# Design review: a nanobody against a cupin domain-containing protein

The starting design is a 122-residue nanobody (VHH) modelled against a cupin domain-containing protein from a Pseudomonadota bacterium. Residues are numbered sequentially along each chain, not by an antibody scheme.

Target sequence: MAICSGHTMEKQMFANKITIFCVAMSFAVTAHQTYSQAPVTMPEMMVYDLDAVEANERGGMVARTISAATIRVTHAEWAAGSRVPNHNHPDEHIIYVIEGRMRAFSGEQETVVEAGQFIVYPAYVPHRHEYLEDTVTIAVSGPGRTEGGPPPR

Starting nanobody: QVQLVESGGGLVQPGGSLRLSCAASGFTISGYYMGWYRQAPGKQRELVARFGTAGRKDYADSVKGRFTISGDNAKNTVYLQMNSLKPEDTAVYYCNAIKRPTFLSGDRPDYWGQGTQVTVSS

Structure prediction before any mutation:
């Protein structure tokens, strides 16, 4: 059996019925992947209890994330001395400091974000953080946000 | 209605062990910094062990290496494992809950259990 064009399986934007066959010889892998028809119903209002969201824990950080369709919100706790390495992401990123102090770096810019303050990182702008004391934050970003990674160059 | 119920106290010989439990109701322990305090007769209440920011565990110097705080979210219960007990550990042990910061709003009052007696005596 030849290796097939399973690549077409990702095309959910095609017509309602697509039957995909391997061209070579065989068999029997018939994948029919169609566009999902969009639901007719209106999206429902959703209520989240942060206390019920499962925590993602890493040394010095405990985070809980709610992912809506176009917005992601993360509540995070940071031990004093924790660091977030330099990174960027495709969406604008807003961080509110509920408690504590976060030193923020972007390129050659450096500032301290105190409790009660917001910082805004424009899309793709590299940034990193150091937490000067035990700190609690709410972060808001769009759906394309990715955590961590080297700066874009 | 918030309620914290301690159990597991009792009389134990020096060098022995006890495990205290704090069963919480009316809230989910994952949303709170849970902790253990103790008060000996005639003394002020003092911290023994607590969860803090970012999952940190803080212990009084007098109990480090001997006591361990832990939690079980499924049972909504926090524990204090007490090993190598000494007569100076004799006290009433209290469970405490403080809401973790989620808003800018005002007071976050402490919630307390009624306590469980631990007596270390030969």
């Amino acid at each position: 059996m030849a290796i097939c064009s399973g690549h077409t399986m990702e095309k959910q934007m095609f017509a309602n019925k697509i039957t995909i066959f391997c061209v070579a010889m065989s068999f029997a892998v018939t994948a029919h992947q169609t566009y999902s028809q969009a639901p007719v119903t209106m999206p429902e209002m959703m209520v989240y209890d942060l206390d019920a969201v499962e925590a993602n824990e890493r040394g010095g950080m405990v985070a809980r994330t709610i992912s809506a369709a176009t917005i992601r919100v993360t509540h995070a706790e940071w031990a004093a001395g924790s660091r977030v390495p330099n990174h960027n992401h495709p969406d604008e990123h807003i961080i509110y400091v509920i408690e504590g102090r976060m030193r923020a770096f972007s390129g050659e810019q450096e500032t301290v974000v105190e409790a009660g303050q917001f910082i805004v990182y424009p899309a793709y702008v590299p940034h990193r953080h150091e937490y000067l004391e035990d700190t609690v934050t709410i972060a808001v970003s769009g759906p394309g946000r990715t955590e961590g990674g080297p700066p874009p160059r | 209605q918030v309620q914290l119920v301690e159990s597991g106290g009792g009389l134990v010989q020096p060098g022995g062990s006890l495990r205290l439990s704090c069963a919480a109701s009316g809230f989910t322990i994952s949303g709170y910094y849970m902790g253990w305090y103790r008060q000996a007769p005639g003394k002020q209440r003092e911290l023994v062990a607590r969860f803090g920011t970012a999952g940190r565990k803080d212990y009084a110097d007098s109990v480090k290496g001997r006591f361990t705080i832990s939690g079980d979210n499924a049972k909504n219960t926090v524990y204090l494992q007490m090993n190598s007990l000494k007569p100076e550990d004799t006290a009433v042990y209290y469970c405490n809950a403080i809401k973790r910061p989620t808003f800018l709003s005002g007071d976050r009052p402490d919630y307390w259990g009624q306590g469980t007696q631990v007596t270390v005596s030969s």

All structures and binding effects described here are computed, not measured.

All three of the binder's CDR loops meet the target. In CDR1, S30 hydrogen-bonds to the backbone of target D51, and Y33 to target E77. In CDR2, T53 rests on target E77 and D134, A54 lies against target E77, W78 and A79, and R56 forms a salt bridge with target D134. CDR3 adds salt bridges from K99, R100 and R108 to target D51, E77 and E99, respectively. Its P101 sits against target E99 and V136, with a backbone hydrogen bond to target H75.

## 1. S30E

Following S30E in CDR1, predicted binding to the target is essentially unaltered. The serine hydrogen-bonds to the backbone of target D51, whereas the glutamate only grazes target D51 and R64. That bond therefore seems to matter little, and the new acid forms no salt bridge with the arginine. The starting design stays in place.

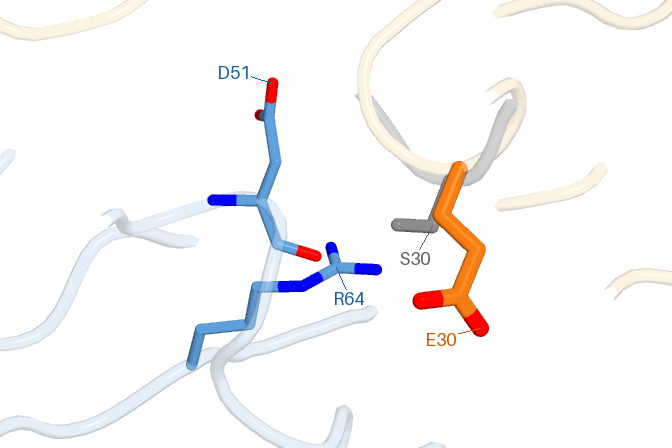
S30E near target D51 and R64, with the old side chain gray, the new one orange and the target's residues blue. Here and below, any dashes link polar atoms that lie close in one sampled model; the text follows the consensus of the predictions, so the two can differ.

## 2. T102W

The T102W variant, altered in CDR3, has higher predicted affinity than the starting design. The threonine only skims target L50, H75 and I98. The tryptophan lies against target L50, R64 and H75 and hydrogen-bonds to target D51, while binder S105 gains contact with target E99.

An indole offers a broad face to aliphatic, guanidinium and imidazole groups, plus an NH that can donate a hydrogen bond. It probably fills a surface that threonine is too small to cover. T102W is carried forward as the best design so far.

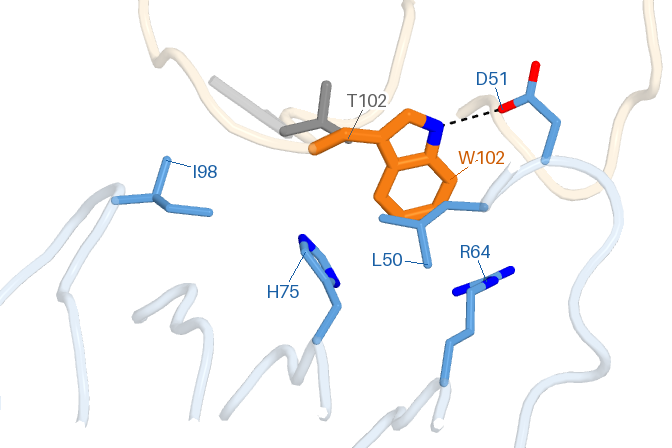
T102W with target L50, D51, R64, H75 and I98.

## 3. D110E

In this model, D110E appears to leave the binder no better or worse at binding the target. Neither acid makes a lasting target contact from this CDR3 position, so lengthening the side chain by one methylene presumably changes little at the interface. D110 is retained.

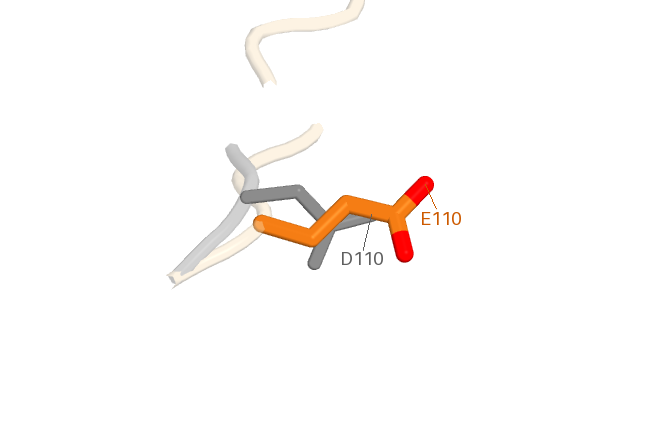
D110E, with no target residue close enough to be drawn.

## 4. F103Y

The modelled interaction made by the F103Y variant loses strength against the best design so far. This CDR3 phenylalanine lightly touches target Y96, I98 and I138, and with tyrosine the complex cannot be placed reliably. The added hydroxyl may be costly to bury beside these largely nonpolar residues, though there are no dependable new contacts to confirm that. F103 stays.

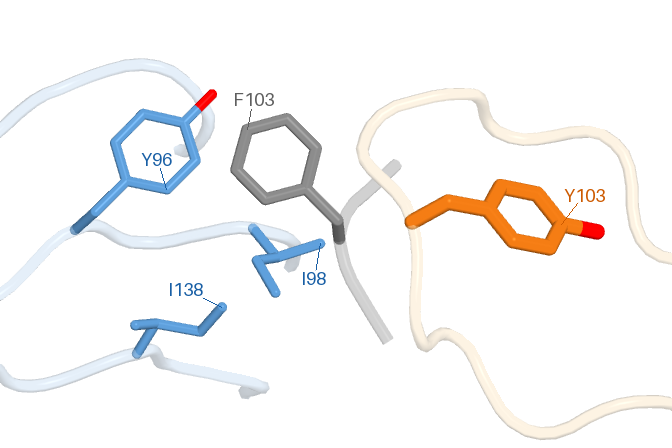
F103Y with target Y96, I98 and I138.

## 5. G55K

Introduced into the best design so far, G55K produces a predicted loss in binding. The CDR2 glycine just brushes target V62, and the lysine variant has no trustworthy binding mode. Target E57 is nearby and might seem a natural partner for a positive charge, but lysine may be too long and flexible to settle here. The substitution is dropped.

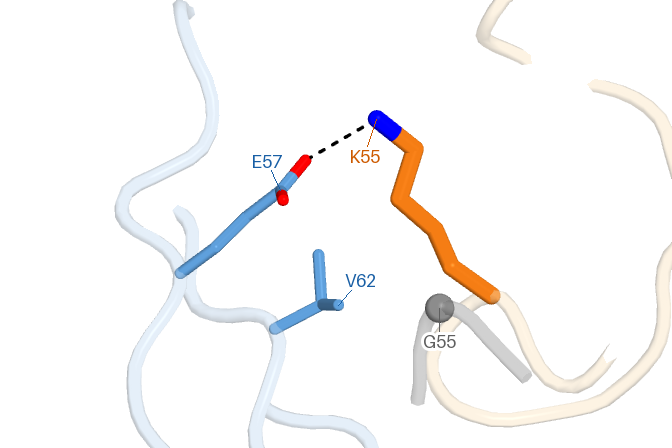
G55K with target E57 and V62.

## 6. S30A

The S30A variant's predicted affinity stays about level with the best design so far. With W102 present, binder S30 hydrogen-bonds to the backbone of target D51 and also uses its own backbone to bond to target R64. Alanine loses the first bond and keeps the second. As with glutamate, the serine hydroxyl looks dispensable, but there is no gain and S30 remains.

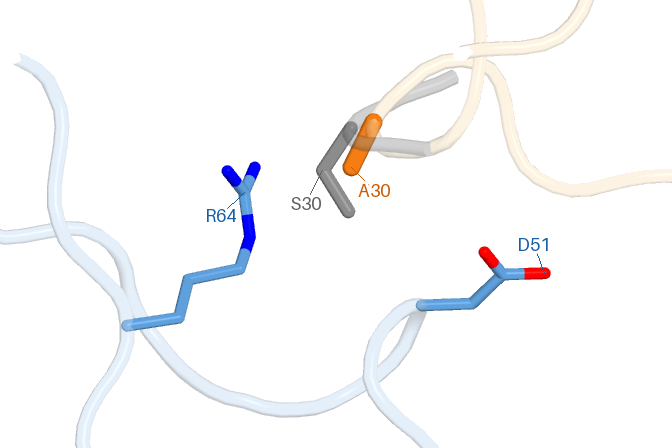
S30A with target D51 and R64.

## 7. P101K

Following P101K in CDR3, predicted binding is reduced. The proline lies against target E99 and V136. Lysine preserves the backbone hydrogen bond to target H75, contacts target I98 and E99, and forms a salt bridge with the latter, but it leaves V136.

The effects spread along the binder's loop: F103 and L104 gain contact with target Y96, while S105 loses its contact with target E99 and R108 loses its salt bridge there. The new ion pair thus only replaces an existing one, probably at the cost of proline's fit and rigidity. P101 is kept.

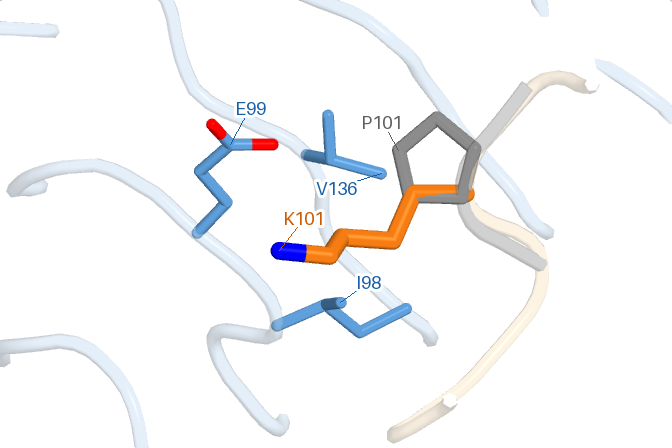
P101K with target I98, E99 and V136.

## 8. L104A

The L104A variant matches the best design so far in predicted affinity. Both leucine and alanine make only glancing contact with target I98. The larger side chain seems to bury little surface from this CDR3 position, which would explain why trimming it costs nothing evident. L104 stays.

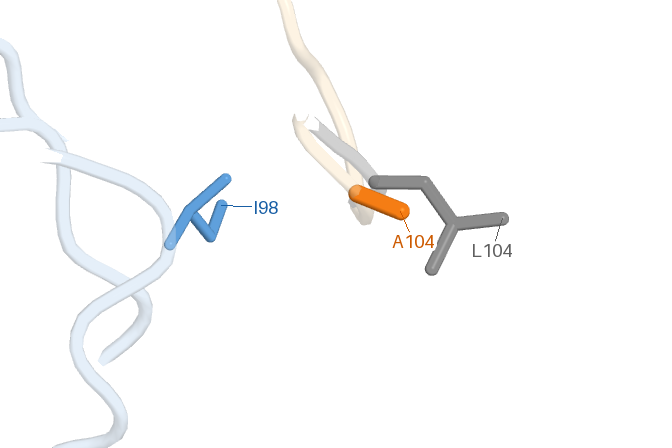
L104A with target I98.

## 9. R56Y

In this model, R56Y appears to leave the binder far worse at binding the target. The CDR2 arginine forms a salt bridge with target D134, and the tyrosine variant yields no reliable arrangement of the complex. A neutral ring cannot replace that charge pairing, which suggests that the bridge is an important anchor. R56 is retained.

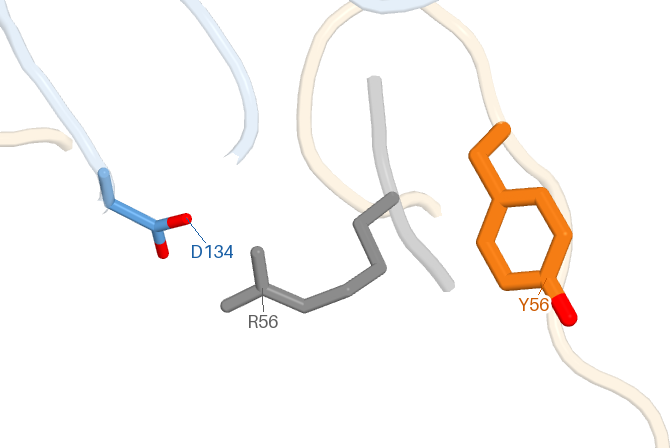
R56Y with target D134.

## 10. R100N

The modelled interaction made by the R100N variant is far weaker than that of the best design so far. This CDR3 arginine forms a salt bridge with target E77 while lying close to the like charge of target R64. With asparagine, the binder's position becomes uncertain. The short, neutral amide would remove any repulsion, but the bridge it gives up appears to matter much more. R100 stays.

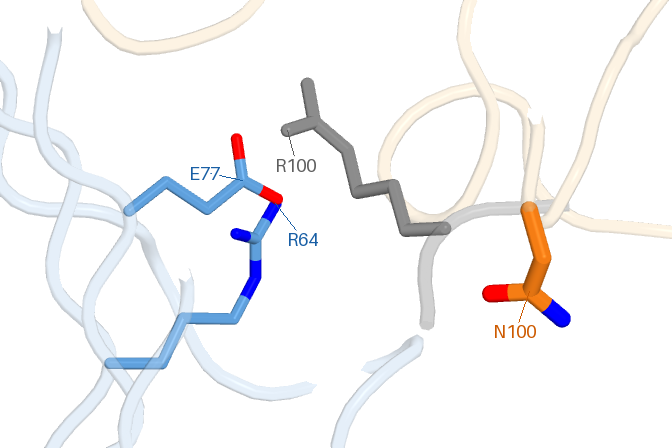
R100N, laid onto the earlier design's pose, with target R64 and E77.

## 11. K99G

Introduced into CDR3, K99G produces a predicted loss in binding. The lysine pairs with target D51, whereas glycine makes no sustained contact. Binder W102 gains packing against target D51 and binder F103 against target I138, while binder S105 loses contact with target E99. The extra packing apparently cannot repay the missing salt bridge, and glycine may also loosen the loop. K99 is kept.

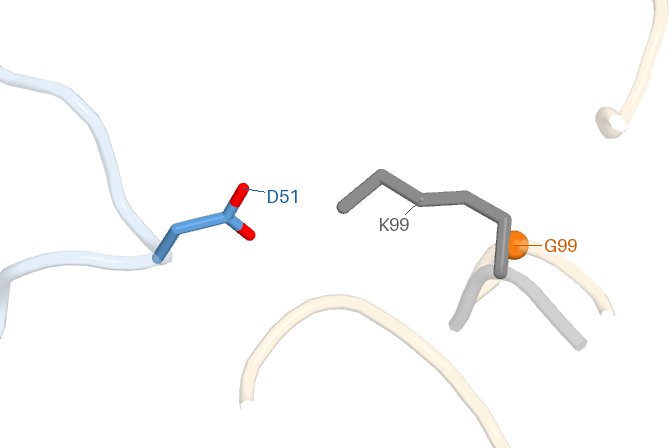
K99G with target D51.

## 12. S30F

The S30F variant's predicted affinity sinks below that of the best design so far. In place of the serine's hydrogen bonds with target D51 and R64, there is no dependable model of the complex. Since alanine and glutamate are both tolerated, the lost hydroxyl is an unlikely cause. A bulky, rigid ring more plausibly crowds this polar spot. S30 remains.

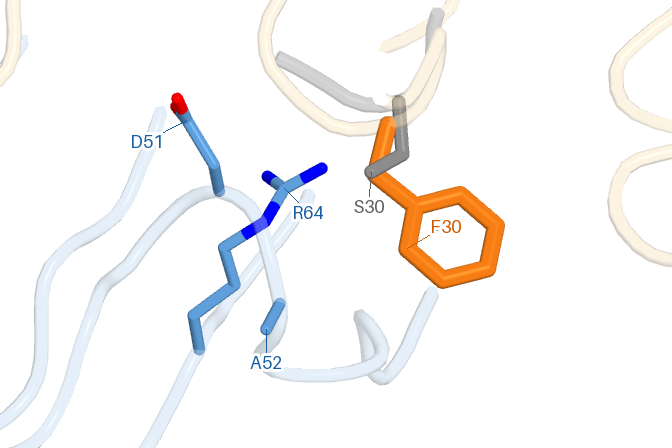
S30F with target D51, A52 and R64.

## 13. P101L

Following P101L, predicted binding is greatly reduced. The proline contacts target E99 and V136 and bonds through its backbone to target H75, while the leucine variant cannot be positioned with confidence. Both a charged and a hydrophobic replacement fare worse, so proline's compact ring and its restraint on the CDR3 backbone are probably what count. P101 stays.

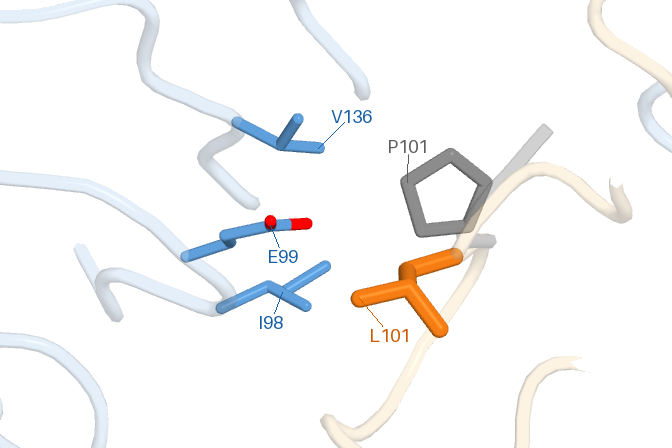
P101L with target I98, E99 and V136.

## 14. G31R

The G31R variant has far lower predicted affinity than the best design so far. The CDR1 glycine makes only slight contact with target D51, and no credible binding mode emerges with arginine. Target D49 and D51 offer complementary charge, but there may be no room for a large side chain, or the loop may need a backbone shape that favors glycine. G31 is retained.

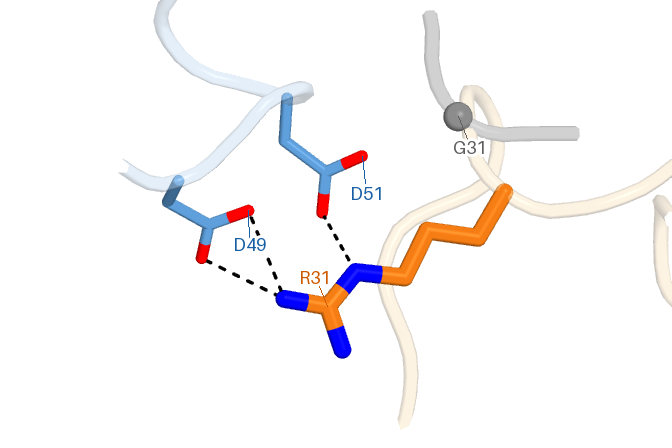
G31R with target D49 and D51.

## 15. A54V

In this model, A54V appears to leave the binder much worse at binding the target. The CDR2 alanine nestles against target E77, W78 and A79 and makes a backbone hydrogen bond to that glutamate. The valine variant finds no reliable fit. Its two extra methyl groups probably overfill a tight site and push the backbone away from its partner. A54 stays.

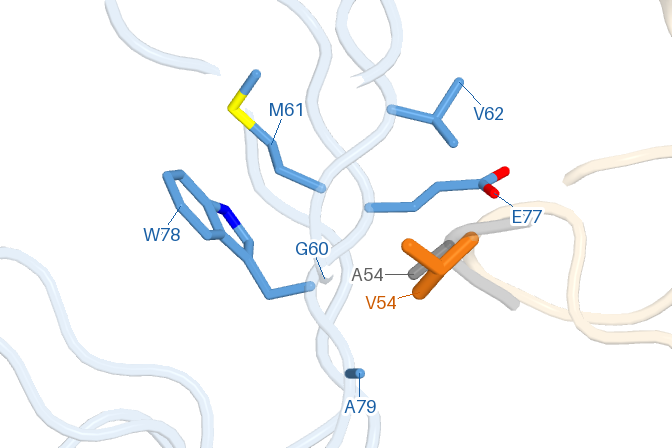
A54V with target G60, M61, V62, E77, W78 and A79.

## 16. G55N

The modelled interaction made by the G55N variant gains strength over the best design so far. Where glycine hardly reaches target V62, asparagine rests against it and hydrogen-bonds to target E57. In contrast to lysine, its short, neutral side chain seems to match the space available. Asparagine also readily adopts the turn conformations often occupied by glycine. G55N is carried forward alongside T102W.

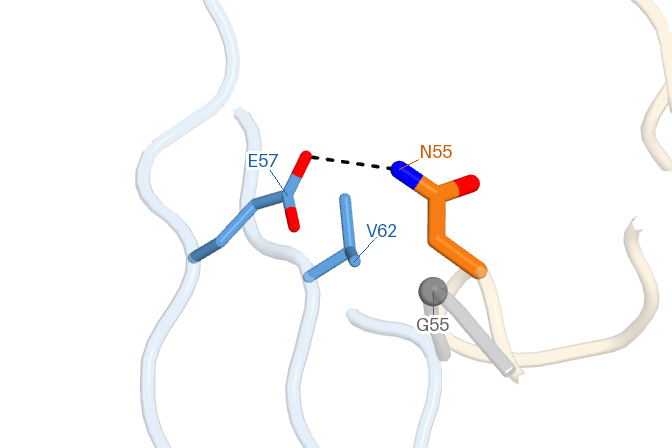
G55N with target E57 and V62.

## 17. S105G

Introduced into the best design so far, S105G produces a predicted gain in binding. The CDR3 serine lies against target E99, whereas glycine has no persistent target contact, so the contacts do not explain the gain. Added backbone freedom may let the loop settle more comfortably. S105G is carried forward.

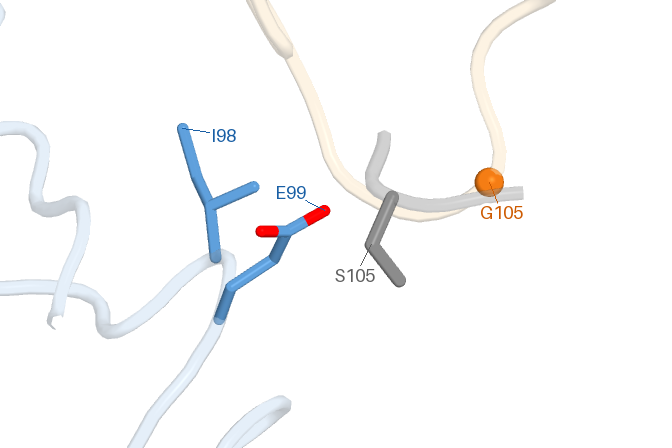
S105G with target I98 and E99.

## The resulting design

The best design overall is G55N/T102W/S105G. Its predicted binding is far better than that of the start, although confidence in the modelled interface is only moderate.

Final nanobody: QVQLVESGGGLVQPGGSLRLSCAASGFTISGYYMGWYRQAPGKQRELVARFGTANRKDYADSVKGRFTISGDNAKNTVYLQMNSLKPEDTAVYYCNAIKRPWFLGGDRPDYWGQGTQVTVSS

All four original salt bridges are present, along with the contacts made by binder N55 and W102. Binder A54 now also lies against target G60 and M61, and binder L104 against target Y96.

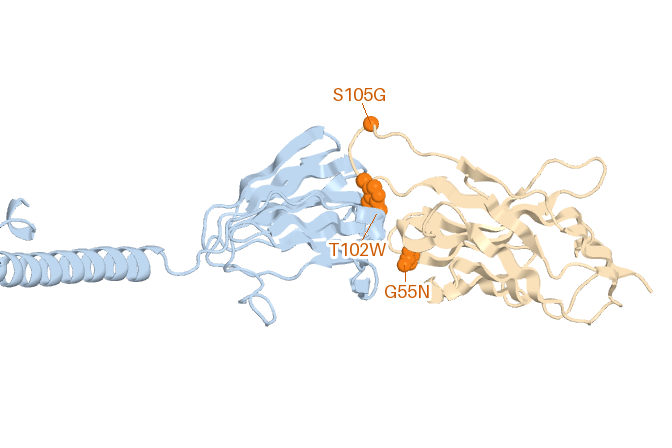
The whole final complex, with the target pale blue, the binder pale orange and the side chains that differ from the start shown as orange spheres.

## What this target wants from a binder

The predictions favor positive side chains facing the target's acids: binder R56 at D134, R100 at E77 and K99 at D51. The substitutions tried at these positions all weaken predicted binding, especially at the two arginines. Binder R108 also pairs with target E99, and Y33 bonds to target E77, but neither is tested by substitution. Extra positive charge is no general remedy, since G31R, G55K and P101K all fare worse despite nearby acids.

Shape appears to matter as well. The predictions favor a large aromatic with a hydrogen-bond donor at binder position 102, covering target L50, R64 and H75 and reaching D51. They favor a short amide at 55 for target E57 and V62, proline at 101, phenylalanine over tyrosine at 103, and glycine at 105.

Bulk is best avoided at binder G31 and A54, as is an aromatic ring at position 30. The modelled interface is largely indifferent to alanine or glutamate at 30, alanine at 104 and glutamate at 110.